Engineer: An arginine on one of the target's strands forms a modelled salt bridge with an aspartate of the starting antibody Fv. The target is ketohydroxyglutarate aldolase from Actinomycetes, possibly just one domain of it.

The target sequence is: MTSPGERPVGWIVTVDEERTARLDEVVAELQAAGLRVNRVLTSLGMVHGRATEEQLEALRSVDGVVSVDREQEHRISPPDAEVQ

The starting Fv is: VH: EVQLQQSGAELARPGASVKLSCKASGYTFTSHSIQWVKQRPGQGLEWIGAIYPGAGETRYIQNFKGKATLTADKSSSTAYMQLSSLASEDSAVYYCARDTILGEVLVMYYWGQGTSVTVSS VL: DIVMTQSPASLSMAIGEKVTIRCITSTDGLIGANWYQQKPGEPPKLLISENGILAPGVPSRFSSSGYGTDFVFTIENMLSEDVADYYCLQDYDYPYTFGGGTKLEIK

Structure prediction before any mutation:
Amino acid sequence: MTSPGERPVGWIVTVDEERTARLDEVVAELQAAGLRVNRVLTSLGMVHGRATEEQLEALRSVDGVVSVDREQEHRISPPDAEVQ
Amino acid sequence: EVQLQQSGAELARPGASVKLSCKASGYTFTSHSIQWVKQRPGQGLEWIGAIYPGAGETRYIQNFKGKATLTADKSSSTAYMQLSSLASEDSAVYYCARDTILGEVLVMYYWGQGTSVTVSS
Amino acid sequence: DIVMTQSPASLSMAIGEKVTIRCITSTDGLIGANWYQQKPGEPPKLLISENGILAPGVPSRFSSSGYGTDFVFTIENMLSEDVADYYCLQDYDYPYTFGGGTKLEIK
């Protein structure tokens, strides 16, 4: 059985607009804090990656980070489900 | 113009230590990790670990904990790897590498020329 | 640790033939593998990133694909300059791990 604090999950890290010119520095600090970077969306100032919930506070403490949000999971609709 | 210049070949006796260097130029040293890779003669590539020079944080594969020590000197833009308690299996070429963003993912892209370490009795 | 099982270990191909190299990962969640070429006496050279983007200067005859845990590297028209060792790499999770390598030779 999986313990939430030990299992890496997806996060979306939003970086301050003033820091986007130096986004690679923020990315390096996020990696040092434990984020396994999956994508760097330079034009949006966002970094997608994986980390344990225990690492969340370290990620939030990186200079230039505005927010760290849990990545949403997609649900697969049953074949006969009504789509909104 | 990103360059990683590695130190010269090392010849060492079993049980000794060596310290390899990787001098970075052409970019802001604290903006990227430096990663280290081992390759024994005629063998494949083996990731050792990484250092993040800004924070000083390190990561290692389990086999190299206690064997390799990664450090960085921001003032000289140089990363170091010390190998301790050398044995014949430590004879290899050691590469340093830097990541880059390519197509929105991070990937090891810039490589040093490698440093050969030979451990002989 | 994530295991990257690369096959075949060696491969002999004629000029103009299609080369196929596979890596199977021990975990799901990867979008792909990174692919490196290494010639004797040289450091590894990135060919393709895990999202399928060719590194600068890499010709379009190189490509990659994959589903779930099974990743494939392809050279469409083998040239003599493609003689090298090839490695996949996962950087999805620490520690990073390479596949065992494929030695590509001309038949």
């Amino acid at each position: 059985m999986t313990s939430p604090g030990e299992r890496p999950v997806g996060w979306i890290v939003t970086v301050d607009e003033e820091r986007t010119a130096r986004l690679d520095e923020v990315v390096a600090e996020l990696q040092a804090a434990g984020l396994r970077v999956n994508r760097v969306l330079t034009s949006l100032g966002m970094v997608h990656g994986r980390a344990t919930e225990e690492q969340l506070e370290a990620l939030r403490s990186v200079d230039g980070v505005v927010s760290v949000d849990r990545e949403q999971e997609h649900r697969i609709s049953p074949p006969d489900a009504e789509v909104q | 113009e990103v360059q990683l210049q590695q130190s010269g070949a090392e010849l060492a006796r079993p049980g000794a230590s060596v310290k390899l260097s990787c001098k970075a130029s052409g970019y802001t040293f604290t903006s990227h990790s430096i990663q280290w890779v081992k390759q024994r003669p005629g063998q494949g590539l083996e990731w050792i670990g990484a250092i993040y020079p800004g924070a000083g944080e390190t990561r290692y594969i389990q086999n190299f904990k206690g064997k390799a020590t990664l450090t960085a000197d921001k003032s000289s833009s140089t990363a170091y790897m010390q190998l301790s308690s050398l044995a014949s299996e430590d004879s290899a070429v050691y590469y340093c590498a830097r990541d880059t963003i390519l197509g929105e993912v991070l990937v090891m892209y810039y490589w040093g020329q490698g440093t050969s370490v030979t451990v002989s009795s | 640790d994530i295991v990257m099982t690369q096959s075949p270990a060696s491969l002999s191909m004629a000029i103009g033939e299609k080369v196929t190299i596979r890596c199977i990962t021990s975990t799901d969640g990867l979008i792909g593998a990174n692919w490196y070429q290494q010639k004797p006496g040289e450091p590894p050279k990135l060919l393709i990133s895990e999202n399928g983007i060719l590194a600068p200067g890499v010709p379009s005859r190189f490509s990659s694909s994959g589903y779930g845990t099974d990743f494939v590297f392809t050279i469409e028209n083998m040239l003599s300059e493609d003689v090298a060792d090839y490695y996949c790499l996962q950087d999805y999770d620490y520690p990073y791990t390479f596949g065992g390598g494929t030695k590509l030779e001309i038949k």

What surrounds that arginine?

Analyst: It is target R36, paired with light-chain D93. The light chain also reaches target R50, while the heavy chain covers the helix from D24 to A32 and strand residues V37, V40 and L41. Numbering runs sequentially along each chain, with no antibody scheme. All structures and outcomes here are computed predictions, and none is a measurement.

Engineer: With heavy-chain R59Y and V105T, does the binder become less sticky toward the target?

Analyst: Yes, it is predicted to be far less sticky. In the parent, the best design so far, R59 in CDR-H2 hydrogen-bonds to the backbone of target Q31 and A32, while V105 in CDR-H3 only grazes target N38. Arginine suits the exposed carbonyls at a helix end, which tyrosine may serve poorly. But the variant has no reliable pose, and either mutation could be responsible.

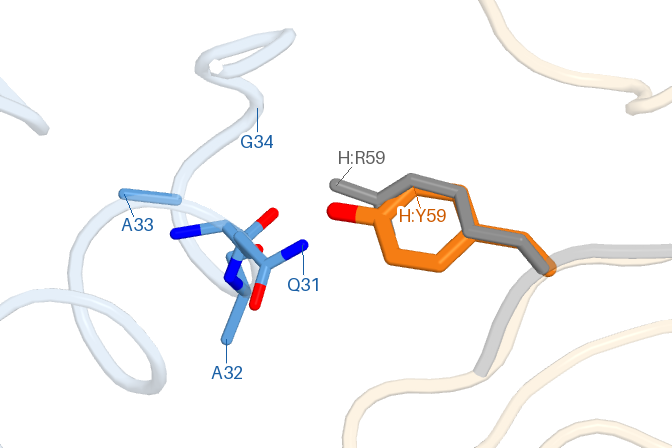
Heavy-chain R59Y near target Q31 and A32, with the old side chain gray, the new one orange and target residues blue. Here and below, any dashes link polar atoms that lie close in one sampled model; the text counts only contacts that most of the models share.

Engineer: Does the variant with heavy-chain S31T and Y52S outperform the parent at binding?

Analyst: No, it is predicted to underperform badly, and its placement is uncertain. S31 in CDR-H1 rests against target E25, and Y52 in CDR-H2 lies on target Q31 and A32. Serine cannot cover the helix as a ring does, though threonine's extra methyl might also interfere.

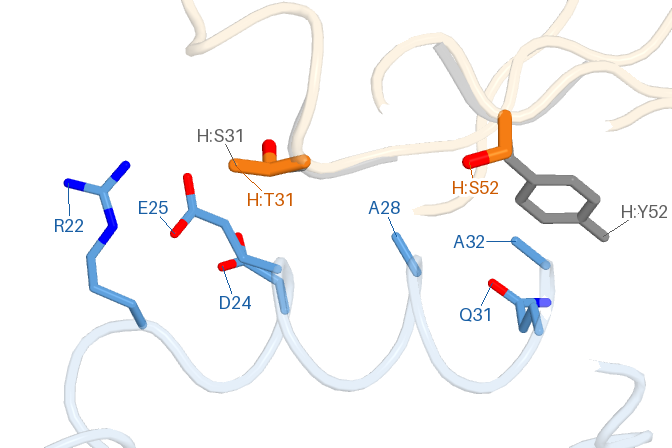
Heavy-chain S31T and Y52S near target E25, Q31 and A32.

Engineer: Does heavy-chain I34M disrupt association with the target?

Analyst: No, predicted association is promoted, and this variant becomes the parent. Neither isoleucine nor methionine at this CDR-H1 position keeps steady contact with the target, so the contacts don't explain the gain. Methionine may settle better beneath the loop.

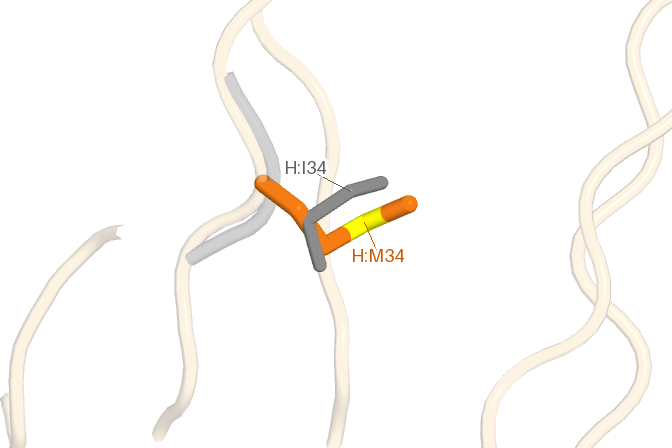
Heavy-chain I34M, with no target residue close enough to be drawn.

Engineer: Say what light-chain Y92W does to the interaction.

Analyst: It loosens the predicted interaction. Y92 in CDR-L3 lies against target R50 and hydrogen-bonds to it through both backbone and side chain. Tryptophan still leans on R50 and adds contact with target N38, but both bonds disappear. The larger ring apparently fits this arginine less well.

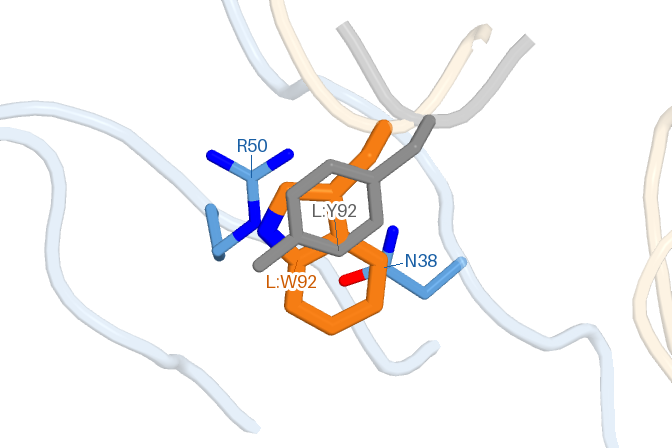
Light-chain Y92W beside target N38 and R50.

Engineer: Do light-chain I31D and Y92F make the binder less sticky?

Analyst: Yes, much less sticky in the prediction, with no dependable pose. Phenylalanine lacks the hydroxyl that Y92 offers target R50. Aspartate puts a charge in CDR-L1 where I31 just brushes target N38. The two effects can't be separated here.

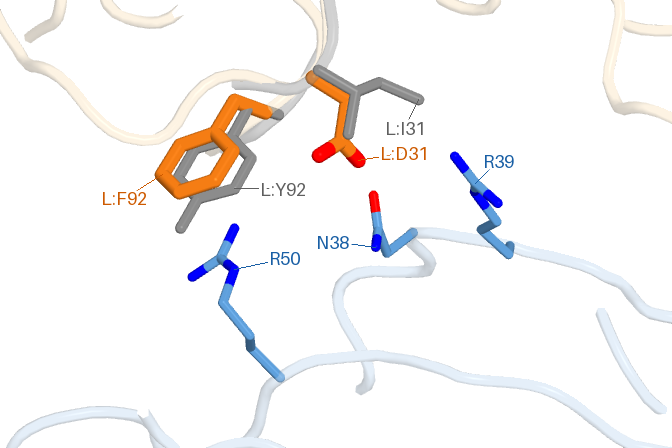
Light-chain I31D and Y92F near target N38, R39 and R50.

Engineer: Does heavy-chain Y52N with light-chain E50N outperform the parent?

Analyst: No, its predicted binding falls far short, and its position on the target is unresolved. Asparagine has much less surface than Y52 to lay over target Q31 and A32. E50 in CDR-L2 hardly meets target N38, but losing its charge could still matter beside a strand rich in arginine.

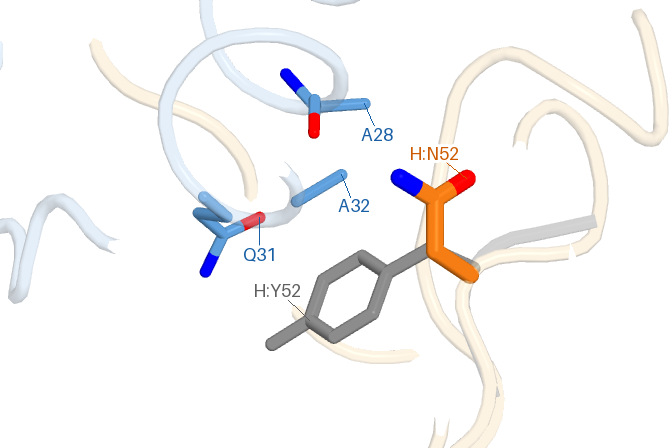
Heavy-chain Y52N near target A28, Q31 and A32.

Engineer: Does light-chain I31Q disrupt association?

Analyst: Yes, modelled association is severely disrupted, leaving no trustworthy pose. I31 only skims target N38, so its contacts don't account for such a drop. Perhaps a nonpolar side chain here helps organize the neighboring loops.

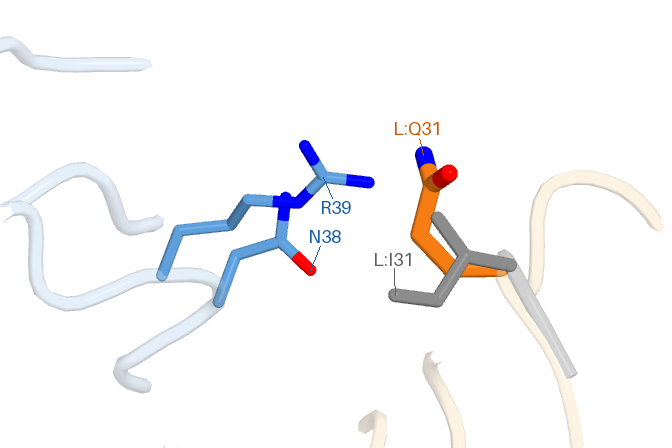
Light-chain I31Q near target N38 and R39.

Engineer: What do heavy-chain R59E and E104Q do to the interaction?

Analyst: They are predicted to loosen it greatly, and no clear pose emerges. Glutamate cannot donate R59's hydrogen bonds to the backbone of target Q31 and A32. E104 in CDR-H3 forms a salt bridge with target R39, pairs backbone to backbone with V40 and rests on L41. Glutamine could keep the backbone bond but lacks the charge. Either loss might be costly.

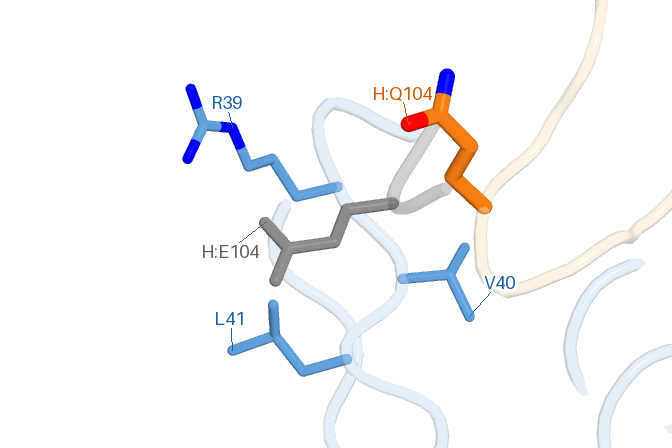
Heavy-chain E104Q near target R39, V40 and L41.

Engineer: With heavy-chain G54N and G103N, is the binder less sticky?

Analyst: No, it is predicted to be far stickier, and both mutations enter the parent. Neither glycine has a steady target contact. N54 in CDR-H2 now sits against target E29 and hydrogen-bonds to it, a natural pairing of amide and carboxylate. N103 in CDR-H3 still makes no lasting contact, and light-chain Y92 loses its side-chain bond to target R50. The E29 bond is the visible gain, but N103 could contribute through loop shape.

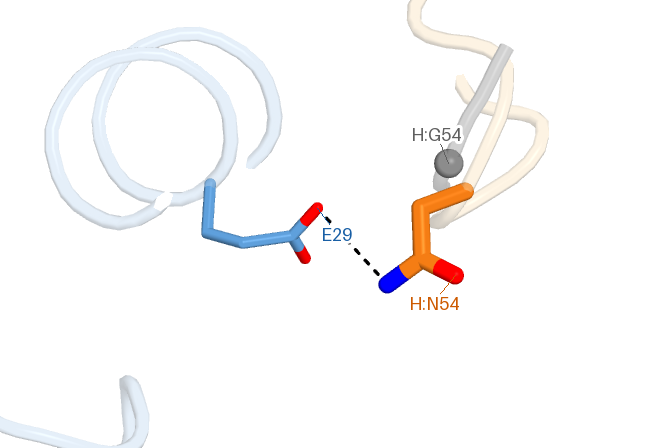
Heavy-chain G54N beside target E29.

Engineer: Does heavy-chain Y52N with light-chain Y94I bind better than this parent?

Analyst: No, it is expected to bind far worse, and it finds no convincing placement. The Y52 ring again leaves target Q31 and A32. Y94 in CDR-L3 makes only glancing contact with target Q31 and R36, though isoleucine there might alter the loop.

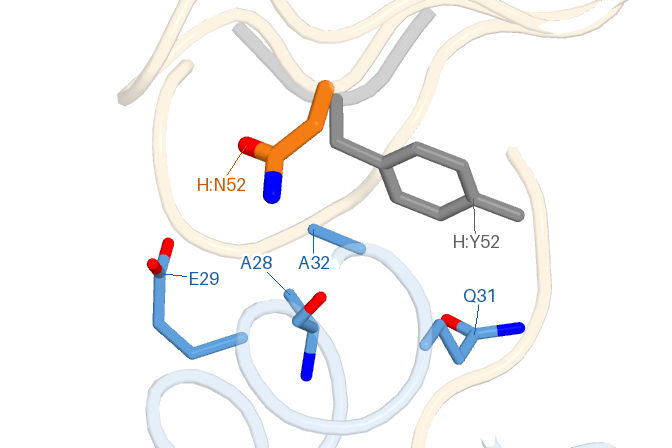
Heavy-chain Y52N near target A28, E29, Q31 and A32.

Engineer: Do heavy-chain Y52I and V105S disrupt association?

Analyst: Yes, predicted association is heavily disrupted, and the pose is uncertain. Isoleucine is hydrophobic but offers target Q31 and A32 no flat face, so shape may matter at position 52. Serine also removes nonpolar bulk from CDR-H3, where V105 grazes target N38, which clouds that reading.

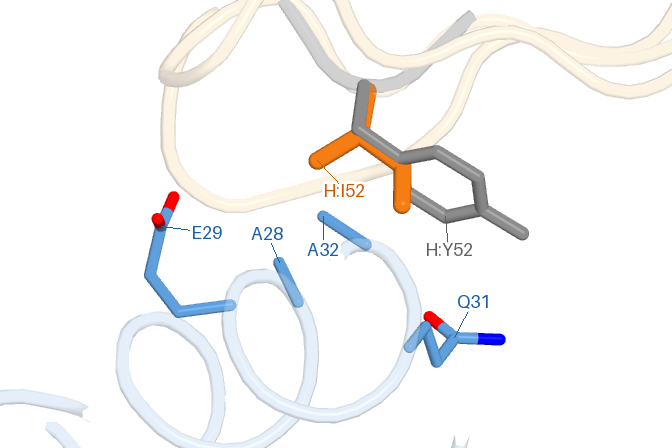
Heavy-chain Y52I near target A28, E29, Q31 and A32.

Engineer: Say what heavy-chain E57S and I101T do to the interaction.

Analyst: They loosen it sharply in the prediction, with no settled pose. E57 in CDR-H2 lies against target A32, and I101 in CDR-H3 spans target D24 and V40, between helix and strand. Serine shortens one contact, while threonine brings a hydroxyl to a partly hydrophobic patch. Either could explain the drop.

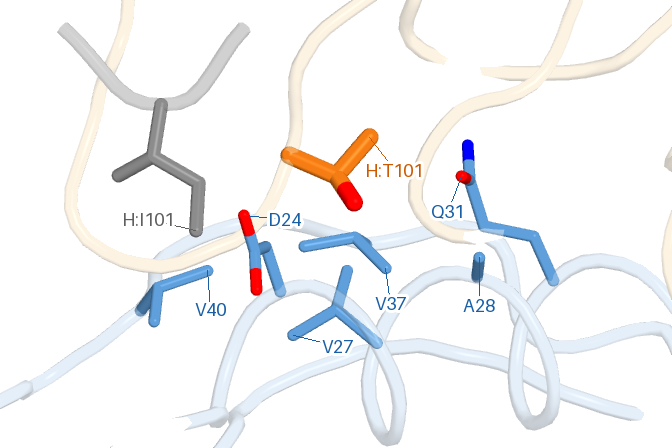
Heavy-chain I101T near target D24, V27 and V40.

Engineer: Is the light-chain Y92N variant less sticky?

Analyst: Yes, it is computed to be far less sticky. The parent's Y92 rests on target R50 and keeps its backbone hydrogen bond there. Asparagine loses both contacts and only brushes target R36 and N38. Light-chain I31 gains contact with N38, without making up the loss. Taken with the tryptophan result, this suggests that R50 favors a ring of tyrosine's size.

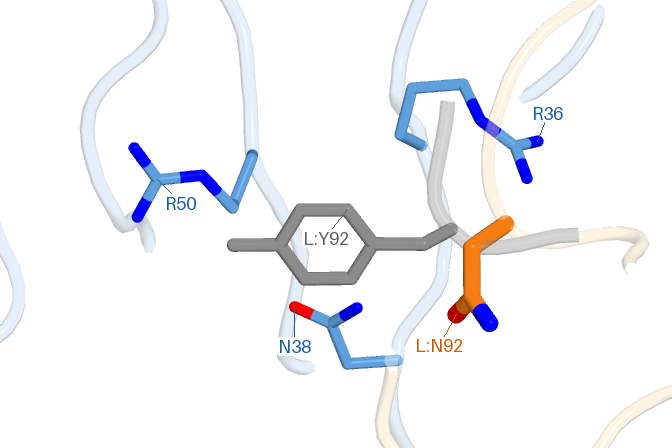
Light-chain Y92N near target R36, N38 and R50.

Engineer: Do heavy-chain S31G and Y52N together outperform the parent?

Analyst: No, predicted binding is far poorer, and the pose is unreliable. Glycine removes the side chain resting on target E25, and asparagine shrinks the cover over target Q31 and A32. The grip on the helix may suffer at both ends.

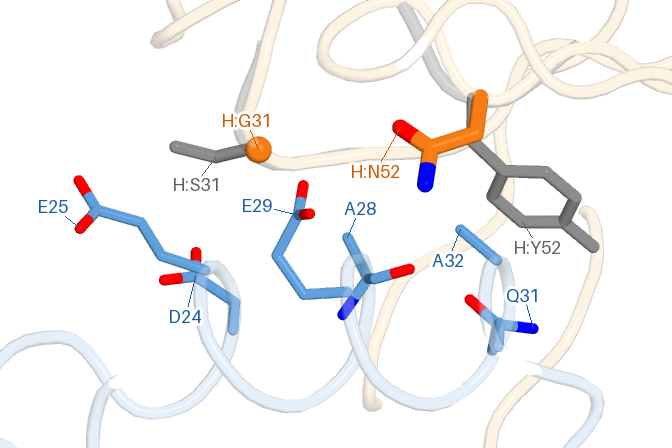
Heavy-chain S31G and Y52N near target E25, Q31 and A32.

Engineer: Does heavy-chain Y52N with light-chain Y94S disrupt association?

Analyst: Yes, modelled association suffers greatly, again without a secure pose. One ring leaves target Q31 and A32, and the other gives up a light touch on target Q31 and R36. Every variant lacking Y52 fares this badly, which points to that ring, although each also carries a second mutation.

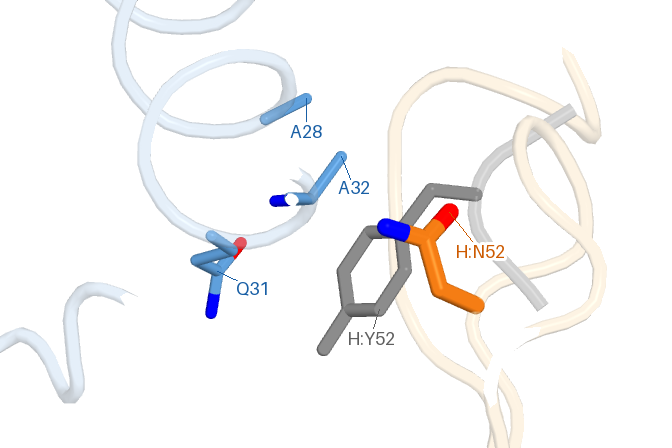
Heavy-chain Y52N near target A28, Q31 and A32.

Engineer: What do heavy-chain D99M and light-chain I31M do to the interaction?

Analyst: They tighten the predicted interaction, and both are carried forward. D99 in CDR-H3 just skims target Q31, and M99 has no steady contact. Light-chain I31 has none in this parent, whereas M31 lies against target R39. Heavy-chain I101 also gains contact with target V27, and heavy-chain E104 with target V40. Methionine can follow arginine's aliphatic stem and is nonpolar, unlike the aspartate and glutamine in the poorer variants. Removing the D99 charge might also help CDR-H3 settle, so neither mutation gets sole credit.

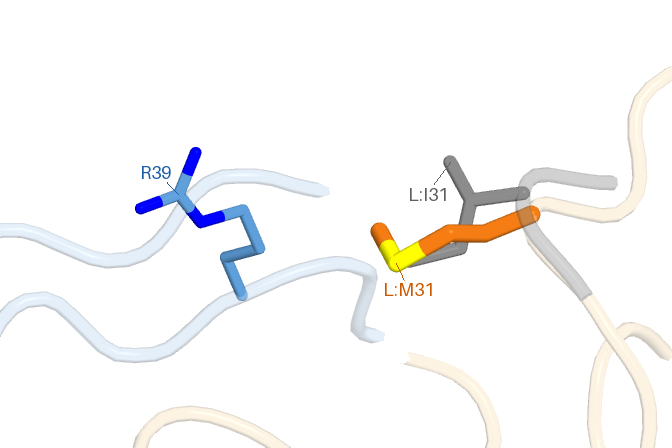
Light-chain I31M beside target R39.

Engineer: Which design is best overall?

Analyst: The one carrying heavy-chain I34M, G54N, D99M and G103N with light-chain I31M. It is predicted to bind far better than the starting Fv, and its interface is modelled with confidence.

Its sequence is: VH: EVQLQQSGAELARPGASVKLSCKASGYTFTSHSMQWVKQRPGQGLEWIGAIYPNAGETRYIQNFKGKATLTADKSSSTAYMQLSSLASEDSAVYYCARMTILNEVLVMYYWGQGTSVTVSS VL: DIVMTQSPASLSMAIGEKVTIRCITSTDGLMGANWYQQKPGEPPKLLISENGILAPGVPSRFSSSGYGTDFVFTIENMLSEDVADYYCLQDYDYPYTFGGGTKLEIK

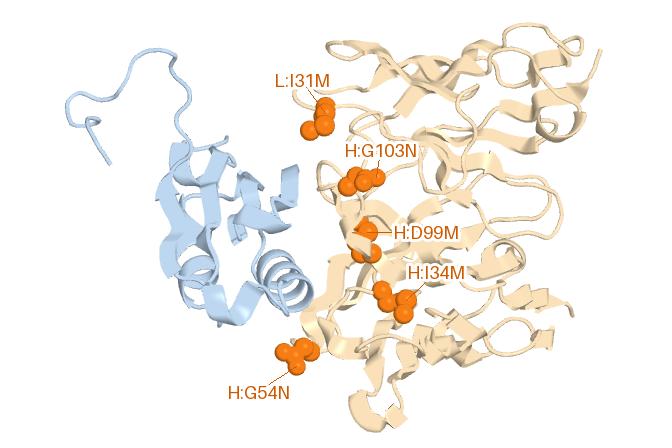
The whole final complex, with the target pale blue, the binder pale orange and side chains that differ from the start as orange spheres.

Engineer: So what does this target want from a binder?

Analyst: Along the target's helix, the predictions favor heavy-chain Y52 as a flat cover for Q31 and A32, R59 as a donor to their backbone, and N54 as an amide partner for E29. Heavy-chain H32, S31 and E57 rest on target D24, E25 and A32, respectively. Between helix and strand, hydrophobic heavy-chain I101 and L106 cover target V27, V37 and V40.

The target's arginines take acidic partners or side chains that lie along them. Heavy-chain E104 pairs with R39 and bonds to the V40 backbone, light-chain D93 pairs with R36, light-chain M31 rests on R39, and light-chain Y92 on R50. Away from the contacts, methionine is favored at heavy-chain 34.

The clearest things to avoid are tryptophan or asparagine at light-chain 92 and glutamine at light-chain 31, since each lowers predicted binding by itself. The predictions also disfavor replacing heavy-chain Y52, R59 or E104, or making heavy-chain I101 or V105 polar, though that evidence comes only from paired mutations.